User: How can a small helical binder grip a surface where greasy side chains lie among charged ones, given that burying a charge strips away its water? The target is EF-hand calcium-binding domain-containing protein 1 from Caerostris, possibly just one domain of it.

Target sequence: MSILKEYMNDLEFIDAAIFSEILHNSLGFLNDFSIKRVFYAADVHKNRRITREDFIRVLSVMLRGTLKEKIKLCFTCFDISDNLELTREDVIFLLLEAVSEPPTKDATTDALRDLVEMIFTKMDEDGDGVITIEEFEKVCIKDWTLMEMFGECLPDYRVSSFAFEDVCSHVKYEFIGFVVYH

Starting binder sequence: DRDPEELQEEFDKKLKSLIELAKGAREADNDDEVDLAFERVGYLLRDFREQREEARRRRRRDDRDDDDDR

Structure prediction before any mutation:
């Protein structure tokens, strides 16, 4: 199969590798785990390929979305178990990824365990041991700085609207050339 | 340029301090101080992650410069 055939097929869909190059080079993402979670959130059909339209949609949320849209994106990134709930185990895993090197279960400190209990006391309204999207939204609407508490999900707030239009143009028309040259 | 172990140690110390503050506020039934401590934890987590990513970017840049000098 020729290289040109591969590029033509990839032009209809964006896989994780191409997605990672764009987020890293154009949006300043540096954390590979975070990029994988955003790709998962954008992958609506869960087939490890997203359409250009899906990619532009997730970019629009990240760069121009309402507070609620951004909160929902972050929650989807954090929902490791893909069950619309955050368990204590999910939150511990996310925090270890964020603050430990290496992020193993053995690195869990007493302070980190206490933080997890504080989080659940604040967000788990009915005390059933999970945090729903509604509970997460309620907290983050009051304090938007908490929506990325468990990890990087959004570009740095200093990313300009110029970057958004530049990335969107390359995805629609000249995606392969831009990514390959970087 | 900050040592990664030093950054981690400073973060751990700050986190422990904020958690103890939040526990004290909760024992005193002071919901506003609990909320403030929780907000400060959120900022601490963000600041630590940003400092780690910046140090990682600087280290990558230094590695490229060393290769170019050869």
């Amino acid at each position: 199969m020729s290289i040109l055939k591969e590029y033509m097929n990839d032009l209809e869909f964006i896989d994780a590798a191409i997605f990672s190059e764009i987020l890293h080079n154009s949006l300043g993402f540096l954390n590979d785990f975070s990029i994988k979670r955003v790709f998962y959130a954008a992958d609506v059909h869960k087939n490890r390929r997203i359409t250009r339209e899906d990619f532009i949609r997730v970019l629009s949320v990240m760069l121009r979305g309402t507070l609620k849209e951004k909160i929902k994106l972050c929650f989807t990134c954090f929902d490791i178990s893909d069950n619309l709930e955050l368990t204590r185990e999910d939150v511990i895993f996310l925090l270890l990824e964020a603050v430990s090197e290496p992020p193993t279960k053995d690195a869990t400190t007493d302070a980190l365990r206490d933080l997890v209990e504080m989080i659940f006391t604040k967000m788990d309204e009915d005390g059933d041991g999970v945090i729903t999207i509604e509970e997460f939204e309620k907290v983050c609407i009051k304090d938007w700085t908490l929506m990325e508490m468990f990890g990087e999900c959004l570009p740095d707030y200093r990313v300009s609207s110029f970057a958004f239009e530049d990335v969107c143009s390359h995805v629609k028309y000249e995606f392969i050339g831009f990514v390959v040259y970087h | 340029d900050r040592d990664p172990e030093e950054l981690q140690e400073e973060f751990d110390k700050k986190l422990k301090s904020l958690i103890e503050l939040a526990k004290g506020a909760r024992e005193a039934d002071n919901d506003d101080e609990v909320d403030l401590a929780f907000e400060r934890v959120g900022y601490l987590l963000r600041d630590f992650r940003e400092q780690r990513e910046e140090a990682r970017r600087r280290r990558r840049r230094d590695d490229r410069d060393d290769d170019d000098d050869r």

Model: The binder has to match both shape and charge, here using two helices. All structures and binding outcomes below come from computation, not measurement. Each variant edits the binder and is compared with the parent sequence, the best design up to that point.

User: True or false: Ala22→Leu + Phe38→Met would favor binding.

Model: True, as predicted, and this becomes the parent sequence. On binder helix 1, Leu22 meets target Met118 as alanine did, but with more nonpolar surface. On helix 2, Met38 retains phenylalanine's contacts with target Ile119, Leu146 and Met149, though not Met118 and Lys122. Binder Asp12 also gains a hydrogen bond to target Thr108. Neither edit can be credited alone.

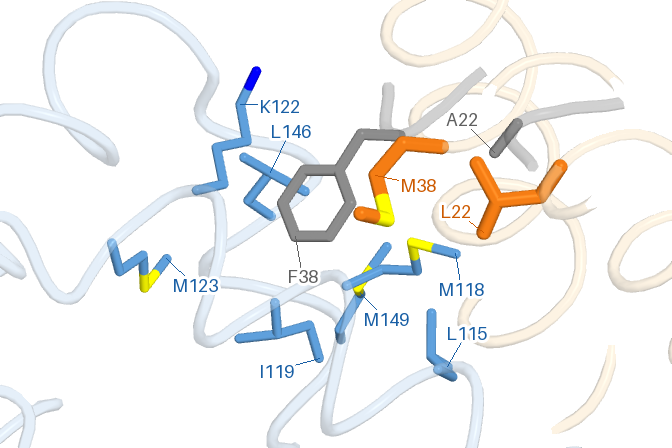
Phe38→Met and Ala22→Leu near target Met118, Ile119 and Leu146, with old side chains gray, new ones orange and target residues blue. Each close-up shows one of several predicted models, with close polar atoms joined by dashes; the text counts only contacts that most of the models share.

User: Does the binder attach better after Phe11→Tyr + Asp35→Ser?

Model: No, it is predicted to attach far less well. Binder Phe11 rested on target Val99, and Asp35 formed a salt bridge with target Lys122. Neither replacement holds a steady contact. Tyrosine's hydroxyl may suit that greasy spot poorly, and serine has no charge to offer.

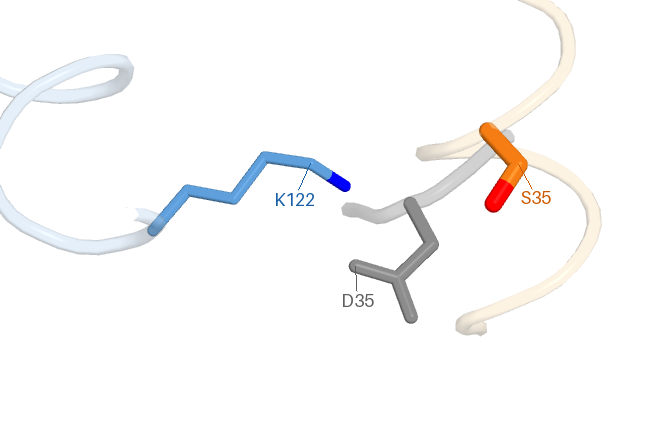
Asp35→Ser beside target Lys122.

User: How does Leu45→Phe + Glu53→Tyr rank against the parent sequence?

Model: Above it in predicted binding, so both edits are carried forward. On helix 2, Leu45 reached only target Met149, whereas Phe45 also meets Leu95, Ala98, Val99, Leu115 and Glu148, plausibly filling a hydrophobic hollow. Binder Tyr53 keeps glutamate's contact with target Leu30 but gives up its hydrogen bond to Asn31.

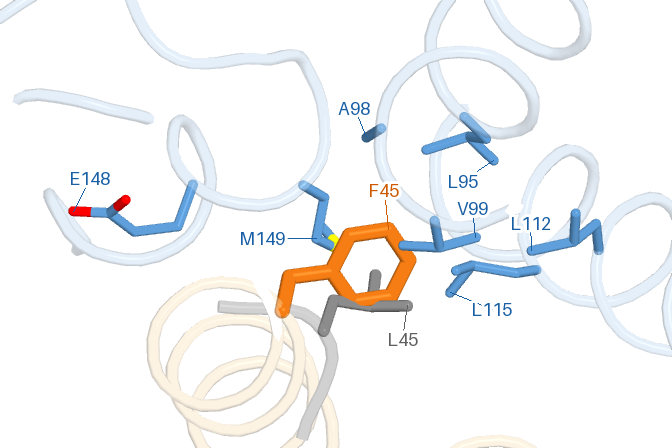
Leu45→Phe among target Leu95, Ala98, Val99, Leu115 and Met149.

User: Is Gln8→Arg + Ile19→Val + Met38→Trp + Glu39→His harmful or helpful to the complex?

Model: Helpful, the predictions say, and this is the new parent sequence. Binder Arg8 keeps glutamine's hydrogen bond to the target's Val99 backbone and adds one to Ala107. Val19 trades target Ala111 and Leu115 for Met118. Trp38 covers the same greasy patch as methionine and extends to target Met149. Glu39 hardly engaged, while His39 hydrogen-bonds to target Asp143 and Thr145, and removes a negative charge near that aspartate. The gain belongs to the set, and comes despite binder Asp35 losing its salt bridge.

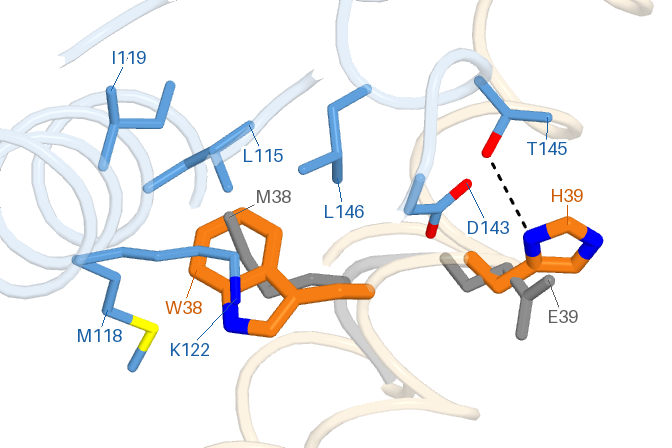
Met38→Trp and Glu39→His near target Met118, Ile119, Asp143 and Thr145.

User: Does Lys23→Met + Arg49→Leu cost any binding?

Model: Yes, a large loss is predicted. Binder Met23 still lies against target Asp114 and Met118, and Leu49 against target Glu152. But the salt bridges from Lys23 to target Asp114 and from Arg49 to target Glu148 are gone, since neutral side chains cannot pair with these acids.

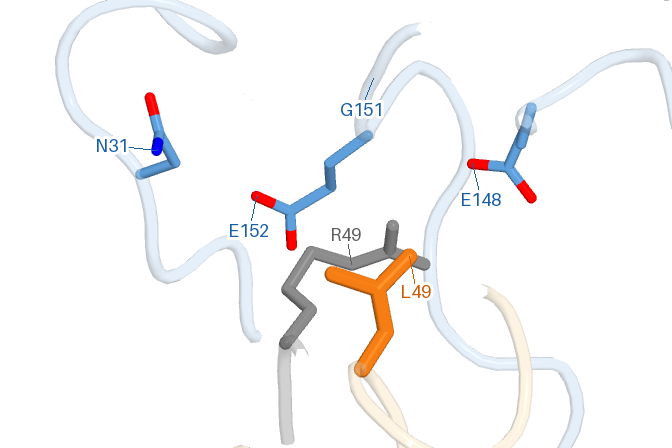
Arg49→Leu near target Glu148 and Glu152.

User: What does Arg8→Ala + Phe11→Gln + Leu22→Lys + Phe45→Ile do to binding?

Model: Decline, and a steep one in the prediction. No reliable bound arrangement emerges, so the new contacts are unknown. The edits remove the binder's Arg8 hydrogen bonds, put polar groups where it met target Val99 and Met118, and shrink the side chain at position 45. Any of these could contribute.

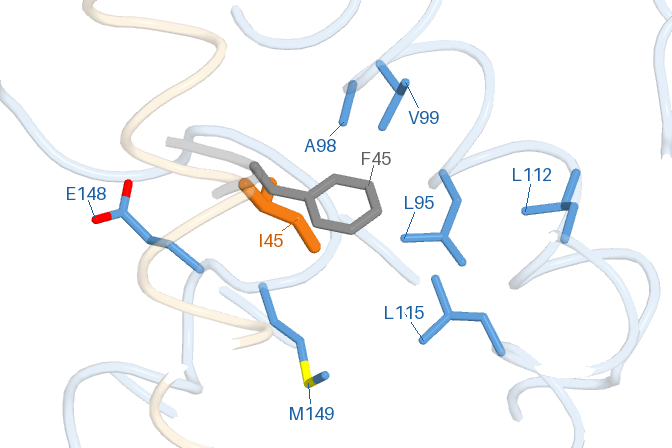
Phe45→Ile with target Leu95, Ala98, Leu115 and Met149.

User: True or false: Leu15→Ala + Leu22→Met + Arg49→Ile + Glu50→Gln would favor binding.

Model: False; predicted binding is much weaker. Binder Leu15 sat against target Ala111 and Leu112, and alanine only grazes that helix. Met22 still meets target Met118. Ile49 and Gln50 forfeit salt bridges to target Glu148 and Arg158, and binder Lys23 loses its own to target Asp114. Both packing and charge pairing appear to suffer.

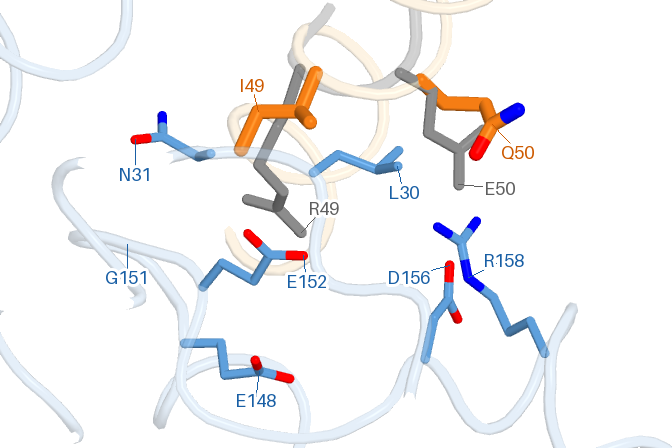
Arg49→Ile and Glu50→Gln near target Leu30, Glu148, Glu152 and Arg158.

User: Does Arg8→Thr + Asp35→Glu + Arg46→Gln + Arg56→Leu make it attach better?

Model: No, less well in the model. Binder Thr8 seems too short for arginine's backbone hydrogen bonds, and Leu56 cannot keep the salt bridge to target Glu101. Gln46 still lies against target Glu148, while position 35 goes from a marginal contact to no steady one.

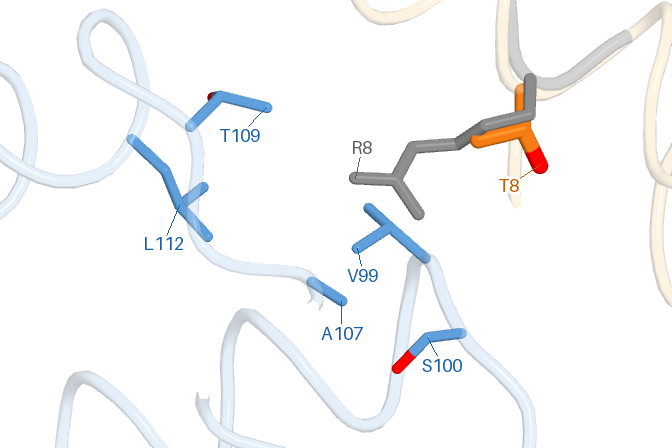
Arg8→Thr near target Val99 and Ala107.

User: Where does Leu15→Met + His39→Ile + Tyr43→Lys + Phe45→Trp rank?

Model: Far below the parent sequence in predicted binding, and the binder shifts position. Its Ile39 and Lys43 let go of target Thr145, and histidine's bond to target Asp143 disappears too. Met15 moves from target Ala111 and Leu112 to Leu115, while Trp45 trades target Leu115 for Val99. The larger ring may displace the helix, but it is not tested alone.

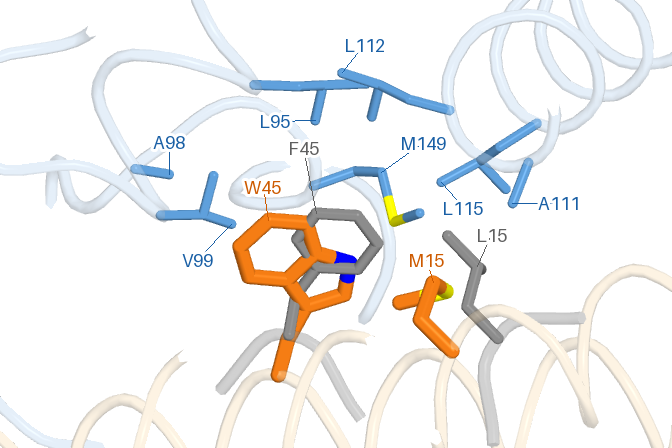
Phe45→Trp and Leu15→Met among target Leu95, Val99, Leu112 and Leu115.

User: Would Leu15→Thr + Tyr43→Trp help or harm the complex?

Model: Harm it badly, according to the model. Binder Trp43 extends from target Thr145 to Trp144 and Tyr157, so broader contact is no guarantee. The smaller, more polar Thr15 loses target Leu112, and the binder's Lys23 salt bridge and Arg8 bond to target Ala107 vanish. A loosened helix 1 is a plausible cause.

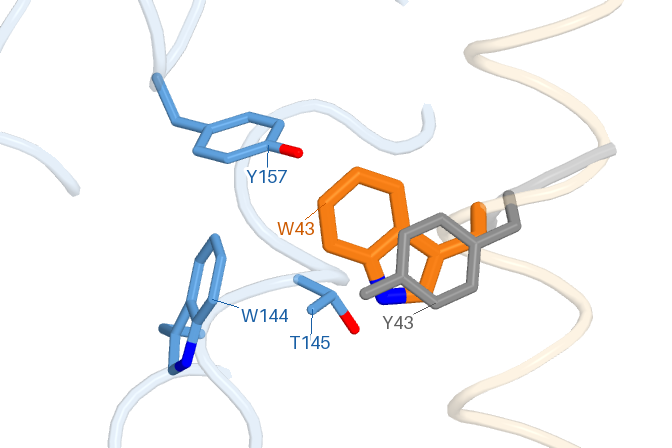
Tyr43→Trp beside target Trp144, Thr145 and Tyr157.

User: Is there a binding cost to Leu15→Ser + Trp38→Asp + Arg49→Thr + Glu50→His?

Model: Yes, a heavy predicted cost, and the model cannot place the binder with confidence. Aspartate puts a charge where tryptophan covered target Leu115, Met118, Ile119, Leu146 and Met149, which is probably expensive. The binder also gives up Leu15's nonpolar bulk and the charges that paired with target Glu148 and Arg158.

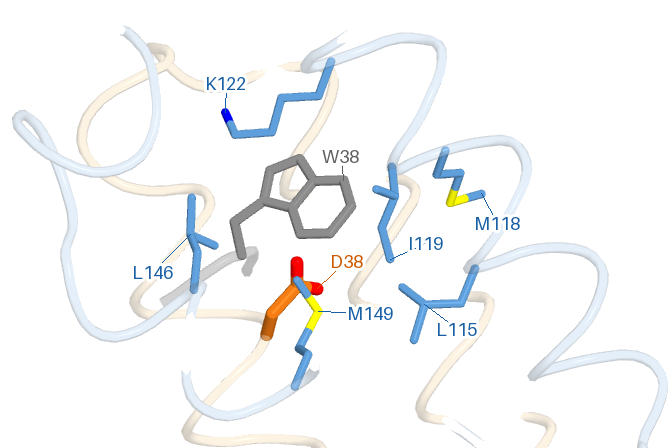
Trp38→Asp, laid onto the parent sequence's pose, among target Leu115, Met118, Ile119 and Leu146.

User: What verdict describes the effect of Phe45→Glu + Glu50→Ile?

Model: Decline, predicted to be large. Binder Glu45 holds no steady contact where phenylalanine nestled among target Leu95, Ala98, Leu115 and Met149, presumably because a carboxylate prefers water. Ile50 touches target Asp156 without glutamate's like-charge repulsion, but loses the salt bridge to Arg158.

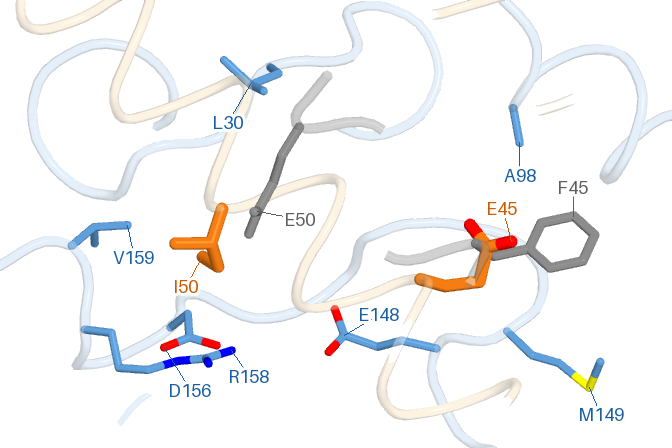
Phe45→Glu and Glu50→Ile near target Ala98, Met149, Asp156 and Arg158.

User: True or false: Arg26→Leu + Arg49→Leu would favor binding.

Model: False; predicted binding is about the same, and the parent sequence stays. Binder Leu26 leaves target Thr121. Leu49 again lacks the bridge to target Glu148, but touches Leu30 and Glu152, while binder Arg46 pairs with target Asp156. Arg49 is therefore replaceable in this setting, which casts suspicion on Lys23→Met in the earlier pairing.

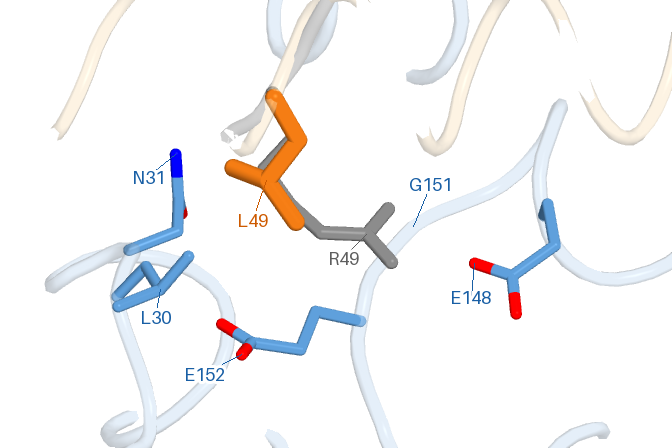
Arg49→Leu near target Leu30, Glu148 and Glu152.

User: Is attachment better with Lys16→Glu + Gly42→Asp?

Model: No, it is computed to be weaker. Binder Lys16 only brushed target Ala111, whereas Glu16 hydrogen-bonds to target Thr108. However, the binder shifts and its Leu15 leaves target Ala111 and Leu112. Asp42, like glycine, hardly contacts the target, but brings a negative charge near target Glu148, which may be unfavorable.

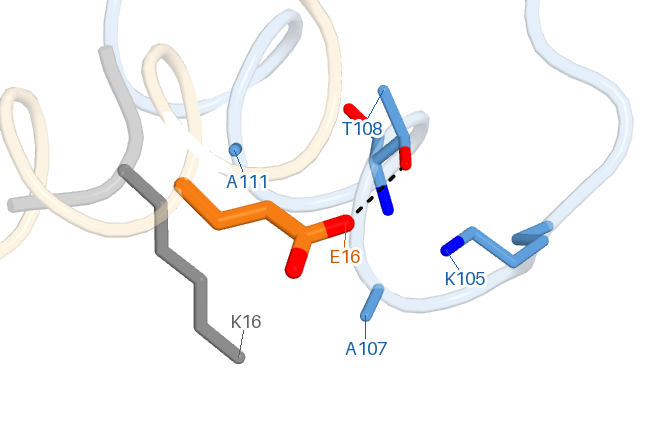
Lys16→Glu near target Ala107, Thr108 and Ala111.

User: How should Phe48→Lys + Tyr53→Phe be ranked?

Model: Level with the parent sequence in predicted binding, so it is not adopted. Binder Lys48 still meets target Val99, perhaps through its hydrocarbon stem. Phe53 keeps target Leu30 and swaps His24 for Asn31. Neither the ring at 48 nor the hydroxyl at 53 looks essential, though a new salt bridge from binder Arg49 to target Glu97 may compensate.

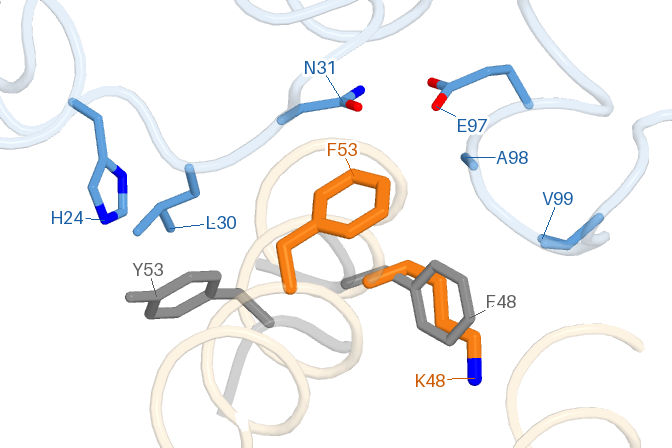
Tyr53→Phe and Phe48→Lys near target His24, Leu30, Asn31 and Val99.

User: Is Arg46→Asp + Arg49→Leu + Glu50→Asp + Tyr53→Leu helpful or harmful?

Model: Very harmful in the prediction, with no dependable placement of the binder. Both replaced arginines lay against target Glu148, so helix 2 now offers a more negative face to an acidic region. Repulsion is a reasonable guess, but shortening the partner of target Arg158 or removing the ring beside target Leu30 could also matter.

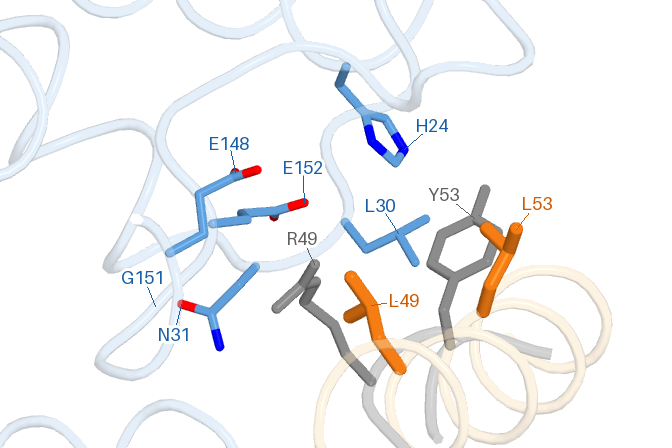
Arg49→Leu and Tyr53→Leu with target His24, Leu30, Glu148 and Glu152.

User: Do we lose anything with Phe48→Tyr + Arg49→Gln + Glu50→Arg + Arg52→Ala?

Model: Yes, predicted binding drops. Binder Tyr48 and Gln49 gain hydrogen bonds to the target backbone at Val99 and Met149, and Arg50 pairs with target Asp156 instead of Arg158. But the bridge to target Glu148 goes, and Ala52 gives up arginine's bridge to target Glu101 and backbone bonds to Glu97 and Ala98. Those losses may outweigh the gains.

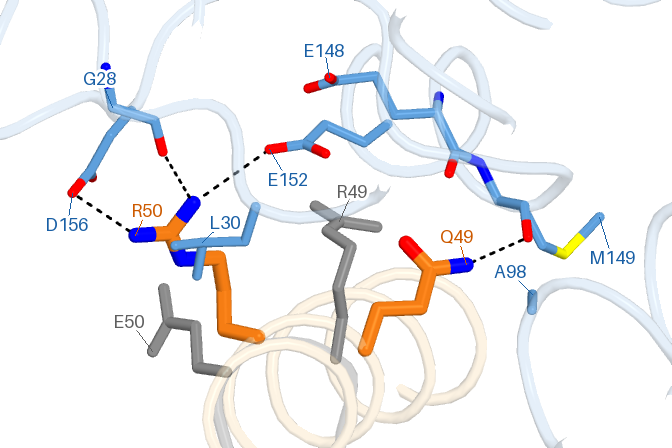
Arg49→Gln and Glu50→Arg near target Ala98, Glu148, Met149 and Asp156.

User: Which design is best overall, and what does this target want?

Model: The best carries Gln8→Arg + Ile19→Val + Ala22→Leu + Phe38→Trp + Glu39→His + Leu45→Phe + Glu53→Tyr. It is predicted to bind far better than the start, with a confidently modelled interface.

Final binder sequence: DRDPEELREEFDKKLKSLVELLKGAREADNDDEVDLAWHRVGYLFRDFREQRYEARRRRRRDDRDDDDDR

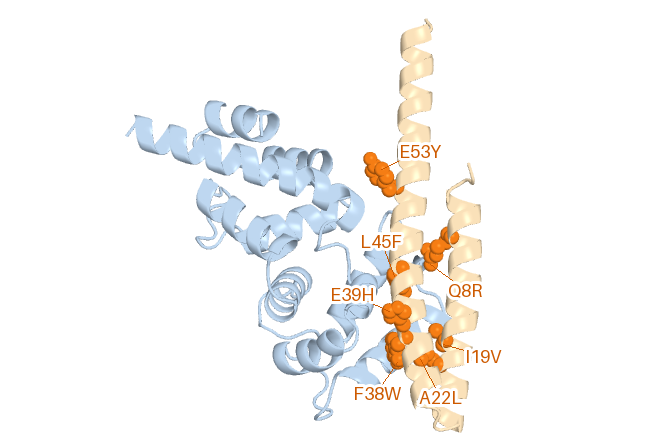
The whole final complex, with the target pale blue, the binder pale orange and side chains that differ from the start as orange spheres.

Because edits came in groups, individual roles are inferred. The predictions favor a hydrophobic center: binder Trp38 over target Met118, Ile119 and Leu146, and Phe45 among target Leu95, Ala98, Leu115 and Met149. Helix 1 supports it with Phe11 on target Val99, Leu15 on target Ala111 and Leu112, and Val19 and Leu22 on target Met118.

Around that center, they favor polar partners: binder Arg8 for the target backbone, His39 for target Asp143 and Thr145, Lys23 for target Asp114, and Arg52 and Arg56 for target Glu101. Binder positions 26, 48, 49 and 53 tolerate some substitutions.

The predictions argue against charges at binder positions 38 and 45, polar replacements for Phe11, small or polar replacements for Leu15, and extra negative charge facing target Glu148.